# Tuning a nanobody against a Blautia DUF961 protein

The target is a DUF961 domain-containing protein from unclassified Blautia.

Target sequence: MKASMITSRRYPLEDFFSESVFVLTDITARRHFENGTATDQIDGYTYLATNAGNYRTVQIFVPDQLPVIEPKQLAELQENGENIFVEFISATVGAYYNRRSGLIEDSIRAESVKIVNEK

Starting nanobody, numbered sequentially along the chain: EVQLVESGGGLVQPGGSLRLSCAASGGTISRALIGWFRQAPGKEREFVAAINTLLGRPAYADSVKGRFTISADNSKNTAYLQMNSLKPEDTAVYYCAKYRLAGNHDWGQGTLVTVSS

Modelled complex:
Amino acid sequence: MKASMITSRRYPLEDFFSESVFVLTDITARRHFENGTATDQIDGYTYLATNAGNYRTVQIFVPDQLPVIEPKQLAELQENGENIFVEFISATVGAYYNRRSGLIEDSIRAESVKIVNEK
Amino acid sequence: EVQLVESGGGLVQPGGSLRLSCAASGGTISRALIGWFRQAPGKEREFVAAINTLLGRPAYADSVKGRFTISADNSKNTAYLQMNSLKPEDTAVYYCAKYRLAGNHDWGQGTLVTVSS
Repeated sequence: MKASMITSRRYPLEDFFSESVFVLTDITARRHFENGTATDQIDGYTYLATNAGNYRTVQIFVPDQLPVIEPKQLAELQENGENIFVEFISATVGAYYNRRSGLIEDSIRAESVKIVNEK
Repeated sequence: EVQLVESGGGLVQPGGSLRLSCAASGGTISRALIGWFRQAPGKEREFVAAINTLLGRPAYADSVKGRFTISADNSKNTAYLQMNSLKPEDTAVYYCAKYRLAGNHDWGQGTLVTVSS
């Protein structure tokens, strides 16, 4: 991909967000693809989350980990008006060319994710 | 849905101070992301400050750092914005917000702050 020369660098997430805590909005499974076709294998989960420090909403992919909370349970807590706060561990930001949009878009990945509780 | 009512706005001279309040009813501000936003005439609404009431951790837009302080009193179900060293460019309607499902917020009706000599 020609855009790959531009998008080869990855940066720590904290270069873009001084606040490490996010409010969790949604969790979506990412299926593994073979020959352009989705399989039943799950590569990980994409988290739609809003940064508590600047209100920017981003998508963060966490490979190989089970979801930090079941999507149905998340939906129930949110229906009751509860915010779920999370932190992403060892998260990095890269860029990729999205052929459908024609734009350079952010690619955010983390090694893991945890729920933040009161201290 | 929580109801949010802002108060404390008014006319103030440059360099002056105001304290805005955001009283909540029908829901709690504890364990929530609470924010202050502002909108000047003809401009888009912009982020001013936020507080994560779970951890008590505030955040500020660069334009207000060092001058504004956000806080929350969970026992009174009220958030505050202390505004010091006010400038004419701070003139706006100030809105309190509670983060909701899918990234939307519960919004108050707003309180006008005018900074003018």

Everything said here about structure and binding comes from computed predictions, and none of it has been measured.

## CDR2 and the target's F85, V116 and E19

The first mutant is N52Y, in the binder's CDR2 loop, where the asparagine rests against the target's F85. Predicted affinity falls sharply. The model can no longer place the nanobody with confidence, which suggests that a tyrosine ring is too big for this spot.

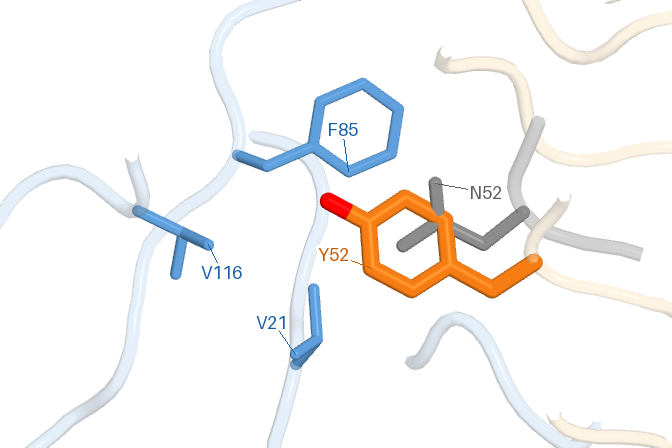
N52Y near the target's V21, F85 and V116, with the old side chain in gray, the new one in orange and target residues in blue. Only one of the repeated predictions is pictured each time, with dashes for its possible hydrogen bonds; the text follows the consensus of the predictions, so the two can differ.

L55F enlarges a nearby binder leucine that touches the target's V116. This mutant ranks worse than the starting design. The phenylalanine reaches both V21 and V116 on the target, but the binder's L54 loses its own contact with V116, so the ring may gain ground at its neighbor's expense.

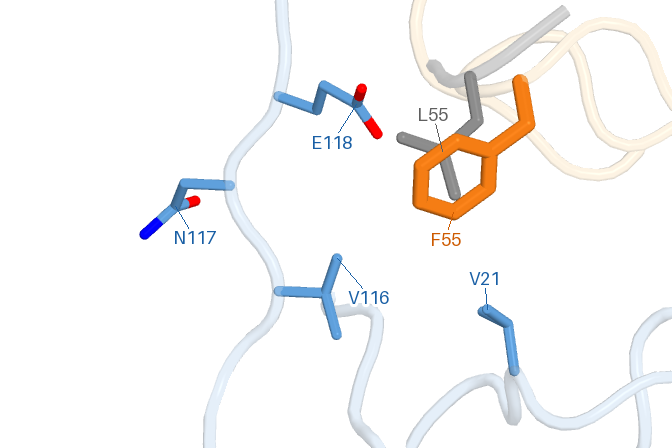
L55F beside the target's V21, V116, N117 and E118.

N52G removes the binder side chain that meets the target's F85. By the model, the result is far less likely to bind. No reliable complex emerges, perhaps because glycine leaves a gap beside the ring and makes the loop more flexible.

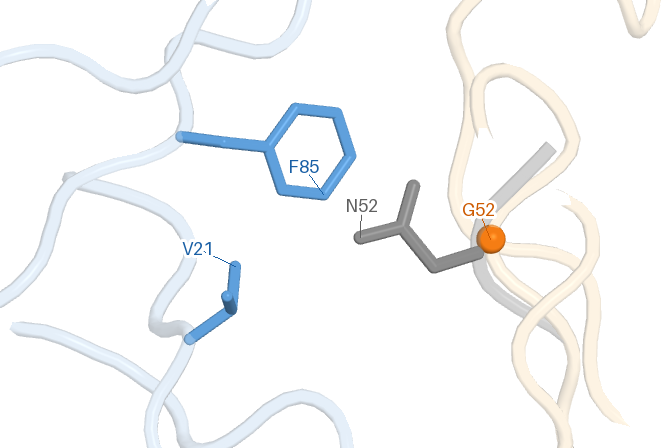
N52G laid onto the earlier design's pose, with the target's V21 and F85.

N52E trades the same asparagine, next to the target's F85, for a longer, negatively charged side chain. It ranks far worse, and its position on the target is uncertain. Extra length and a charge that needs water are both plausible liabilities against a hydrophobic surface.

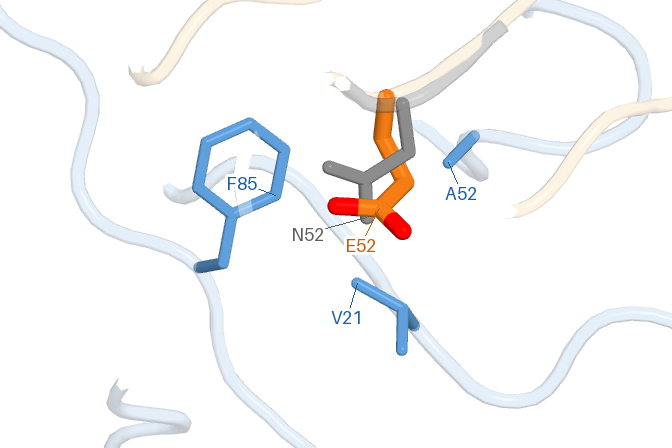
N52E with the target's V21, A52 and F85.

The binder's R57 forms a salt bridge with the target's E19, and R57G takes that side chain away. The swap is predicted to impair binding severely. The model finds no convincing arrangement, probably reflecting both the missing charge pair and a looser backbone.

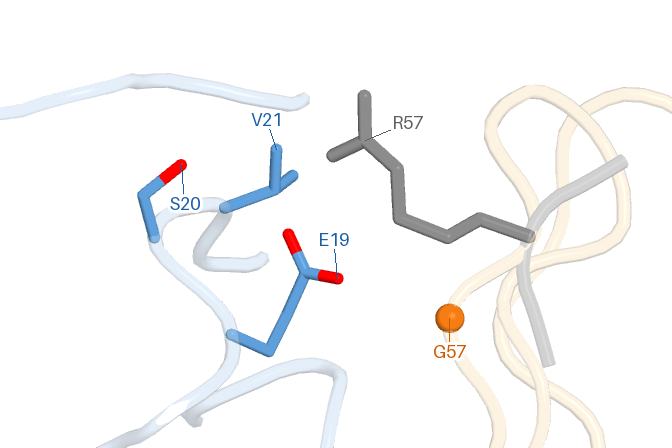
R57G near the target's E19, S20 and V21.

L54F puts a ring in place of a binder leucine nestled among the target's F85, V116 and E118. Predicted affinity drops steeply, and there is no dependable structure to inspect. Both side chains are hydrophobic, so size or shape is the likely problem.

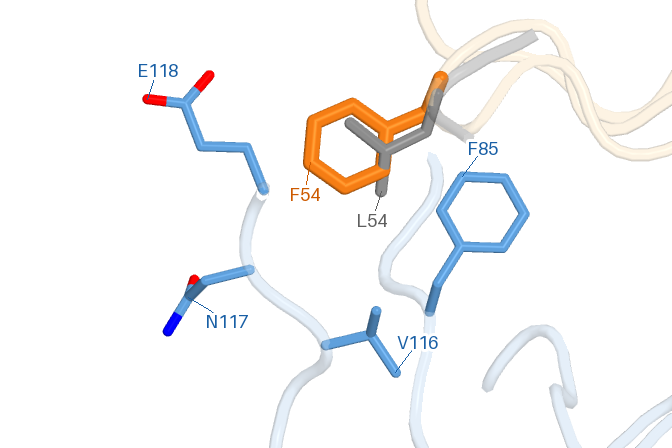
L54F among the target's F85, V116, N117 and E118.

A59N gives the binder a polar amide where an alanine lies against the target's G53. This mutant ranks better and becomes the best design so far. The asparagine keeps the G53 contact and adds a hydrogen bond to the target's E19. The gain probably comes from giving that glutamate another partner alongside the binder's R57, and A59N is carried forward.

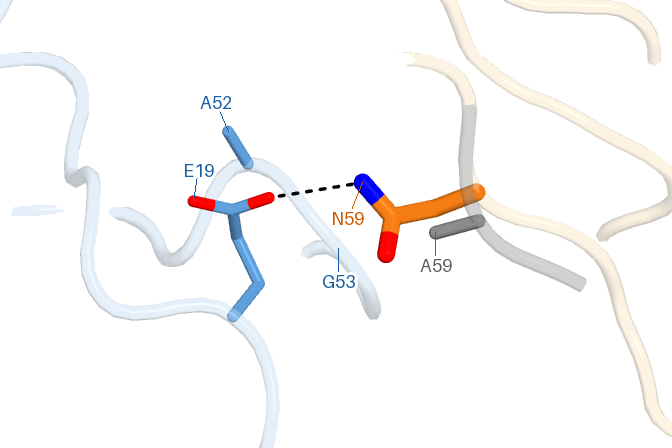
A59N with the target's E19, A52 and G53.

## CDR1 and the surface around the target's Y55

The binder's L33 touches the target's V23, A52, Y55 and F85, and makes a backbone hydrogen bond to its N83. With L33E, the nanobody is much less likely to bind, by the model, than the best design so far. It has no clear placement on the target. Burying a carboxylate among these largely nonpolar side chains would be costly, which may be why.

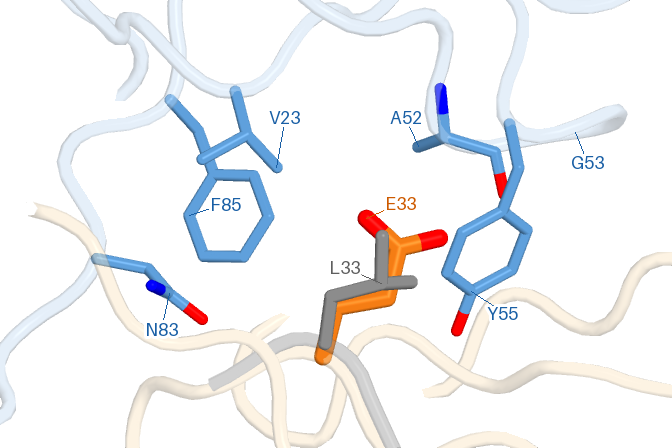
L33E laid onto the earlier design's pose, with target residues including V23, A52, Y55 and F85.

G35S adds a small side chain to a binder glycine that only grazes the target's Y55. It ranks far worse. The serine does form a hydrogen bond to Y55, but the binder's L33 loses contact with the target's F85. Even a small addition here seems to disturb the surrounding fit by more than a hydrogen bond can repay.

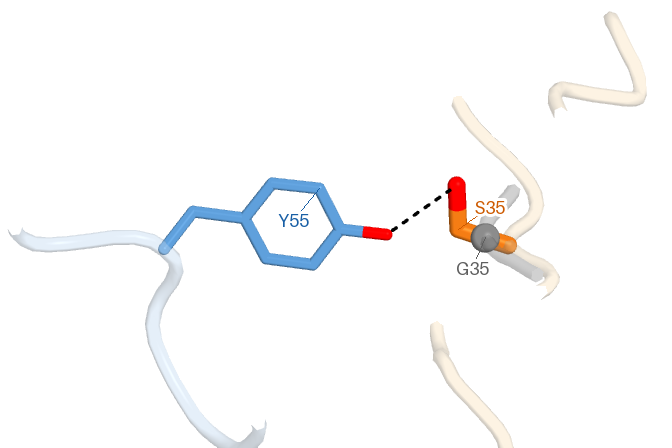
G35S next to the target's Y55.

L33F keeps the binder hydrophobic where its leucine meets the target's V23, A52, Y55 and F85, while adding bulk. Predicted affinity falls a long way, and the model cannot settle on a complex. The space between those residues may simply be too tight for a rigid ring.

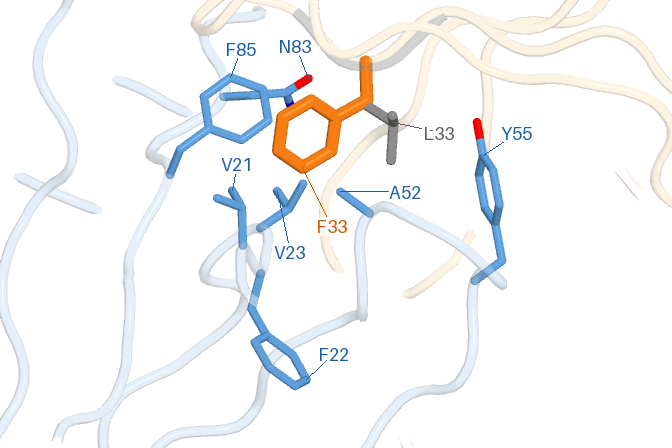
L33F laid onto the earlier design's pose, with target residues including V23, A52, Y55 and F85.

L33P places a compact proline in that same cluster of target residues. This swap is predicted to impair binding greatly. Proline touches the same side chains as leucine, but the backbone hydrogen bond shifts from the target's N83 to Y55, and the binder's R31 and I34 gain backbone hydrogen bonds to N83 and Y55, respectively. The binder's N52 moves from the target's F85 to A52, while binder residues F47 and K98 let go of the target's Y55 and G81. Proline's constrained backbone apparently reseats the interface in a less favorable way.

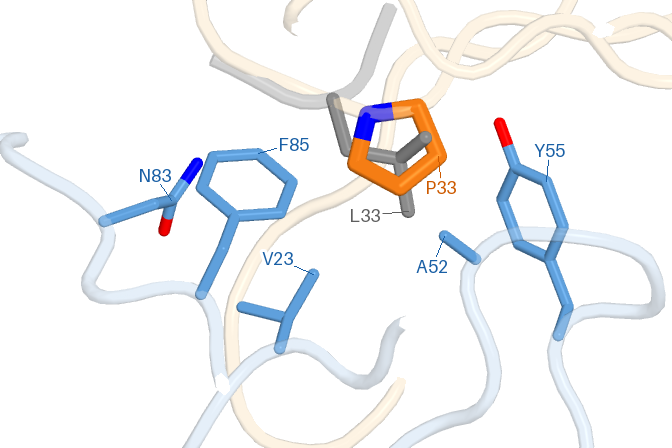
L33P with the target's V23, A52, Y55, N83 and F85.

## CDR3 and the target's T25, T50 and Q78

Y99F removes the hydroxyl from a binder tyrosine that hydrogen bonds to the target's T25 and T50 and lies against its V23, T50 and Y55. Predicted affinity rises, so Y99F joins A59N in the best design so far. Phenylalanine gives up the bonds to the threonines but keeps the ring contacts and a backbone hydrogen bond to the target's N83. The hydroxyl's bonds may not have paid for the cost of pulling it out of water.

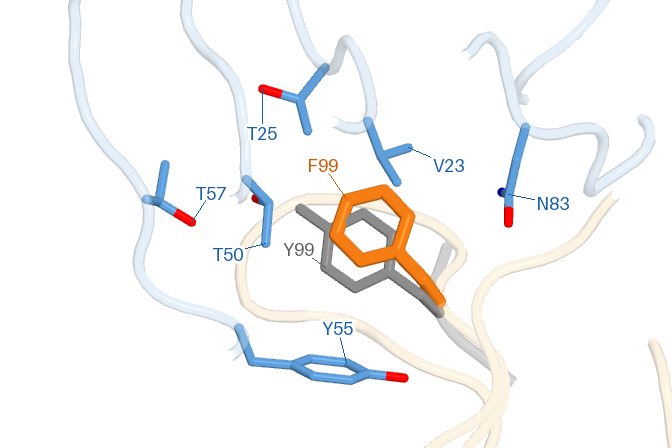
Y99F with target residues including V23, T25, T50 and Y55.

L101Q exchanges a binder leucine that leans on the target's Q78 for a polar glutamine. The mutant is more likely to bind, by the model, and the swap is kept. Glutamine only brushes the target's T25 and Q78, and the binder's F47 loses a contact with the target's N54, so the contacts do not explain the gain. An amide may just suit these polar surroundings better.

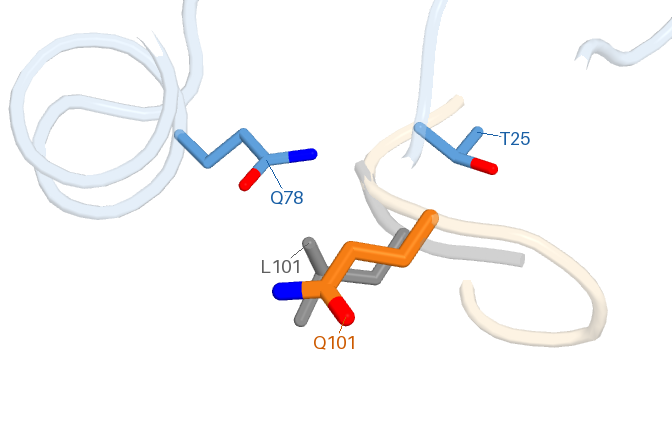
L101Q near the target's T25 and Q78.

## Around the target's E118, Y55, E19 and F85

R31K shortens a CDR1 side chain while keeping its positive charge. The arginine forms a salt bridge with the target's E118 in the starting design, but in the best design so far it only skims the target's E82, N83 and F85. Predicted affinity is about unchanged, and arginine stays. Lysine makes faint contact with the target's N83, F85 and E118, and the binder's Q101 settles against the target's T25. Either positive residue seems adequate near these glutamates.

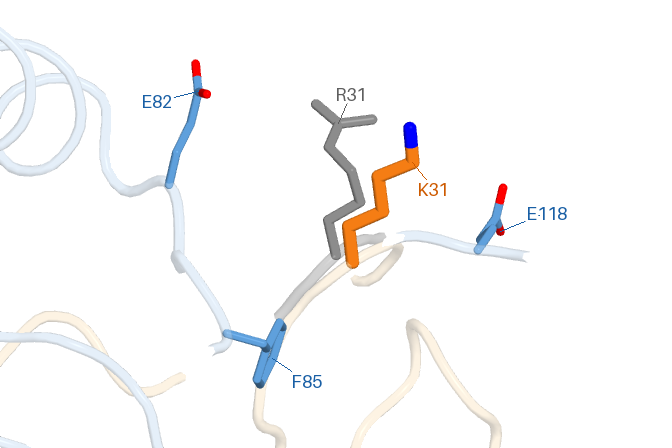
R31K with the target's E82, F85 and E118.

In CDR3, H105Y changes a binder histidine that sits against the target's Y55. It ranks far worse than the best design so far. The new tyrosine still touches Y55, so the contacts leave the drop unexplained, though a larger ring could crowd a target residue already surrounded by binder side chains.

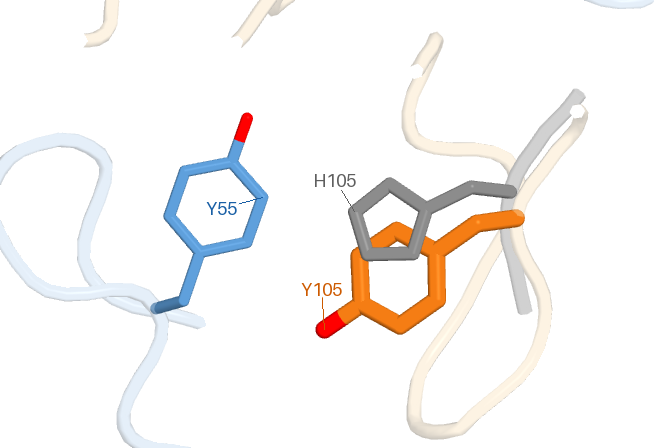
H105Y beside the target's Y55.

R31L puts a neutral, hydrophobic residue where the binder's arginine lightly meets the target's E82, N83 and F85. Predicted affinity falls. Leucine has only glancing contact with the target's N83, F85 and E118, while the binder's F47 regains the target's N54. The likely cost is the loss of a longer-range attraction to the nearby acidic residues.

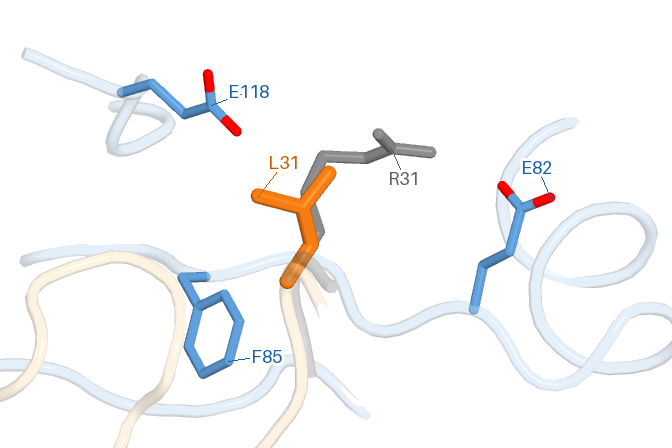
R31L near the target's E82, F85 and E118.

R57L replaces the binder arginine paired with the target's E19 with a sizable but uncharged side chain. The swap is predicted to impair binding. The complex still forms in the model, but leucine hardly reaches E19. Read alongside R57G, this suggests that bulk offers some support and that the salt bridge matters in its own right.

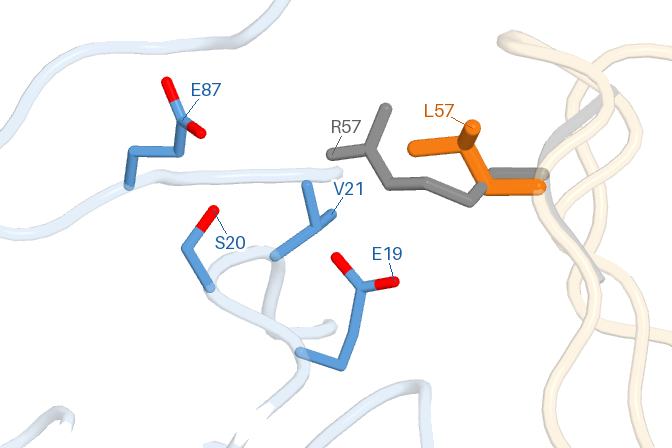
R57L with the target's E19, S20, V21 and E87.

N52V sets a branched, nonpolar side chain where the binder's asparagine touches the target's F85. It ranks about the same and is not carried forward. Valine keeps the F85 contact, the binder's R31 gains a hydrogen bond between its backbone and that of the target's N83, and the binder's L54 loses the target's V116. Given the results for tyrosine, glycine and glutamate, the position seems to need a compact, neutral side chain, whether polar or not.

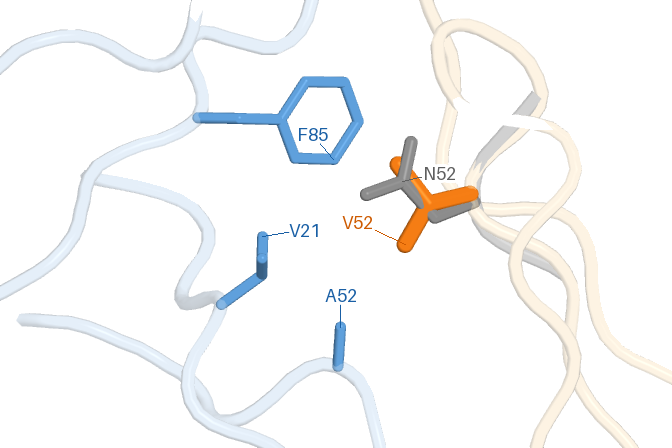
N52V with the target's V21, A52 and F85.

R31S leaves a small polar residue in place of the binder arginine that skirts the target's E82, N83 and F85. By the model, this mutant is less likely to bind. Serine is only just in reach of N83 and F85, and the binder's F47 again picks up the target's N54. With lysine tolerated and both neutral replacements ranking worse, positive charge looks like the useful feature.

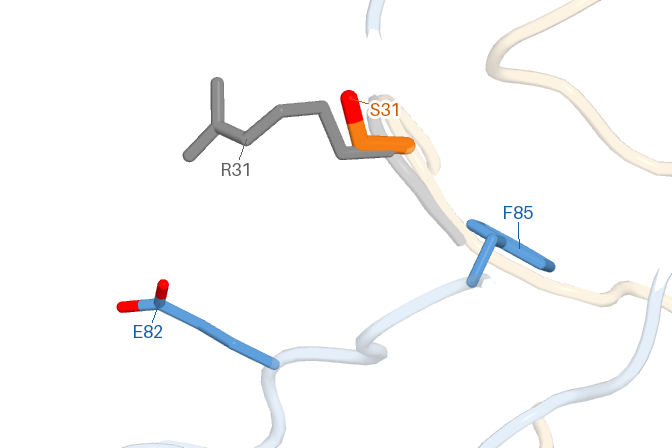
R31S beside the target's E82 and F85.

## The whole interface

The best design overall is A59N+Y99F+L101Q. It ranks far better than the starting nanobody, and its interface is predicted with confidence.

Final sequence: EVQLVESGGGLVQPGGSLRLSCAASGGTISRALIGWFRQAPGKEREFVAAINTLLGRPNYADSVKGRFTISADNSKNTAYLQMNSLKPEDTAVYYCAKFRQAGNHDWGQGTLVTVSS

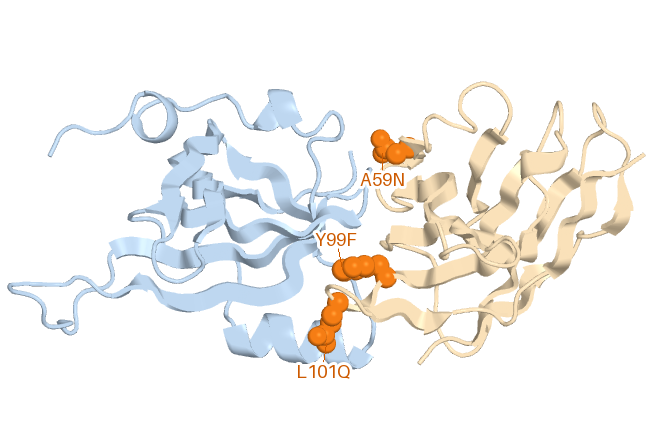
The final complex, with the target in pale blue, the binder in pale orange and the side chains of A59N+Y99F+L101Q as orange spheres.

The predictions favor a binder that fits closely over the target's V23, A52, Y55 and F85. Leucine at binder position 33 spans this patch, and phenylalanine is preferred to tyrosine at 99. The binder's F37, F47, A50 and H105 gather around the target's Y55, with glycine at binder position 35 apparently leaving it room. Toward the target's F85 and V116, the model favors a compact asparagine or valine at binder position 52 and leucines at 54 and 55.

Around that core, the predictions favor polar and charged binder residues: arginine at 57 and asparagine at 59 to engage the target's E19, a positive charge at 31, and glutamine over leucine at 101. They argue against larger rings at 33, 52, 54, 55 and 105, glutamate at 33 or 52, proline at 33, serine at 35, glycine at 52, and removing the charge at 31 or 57.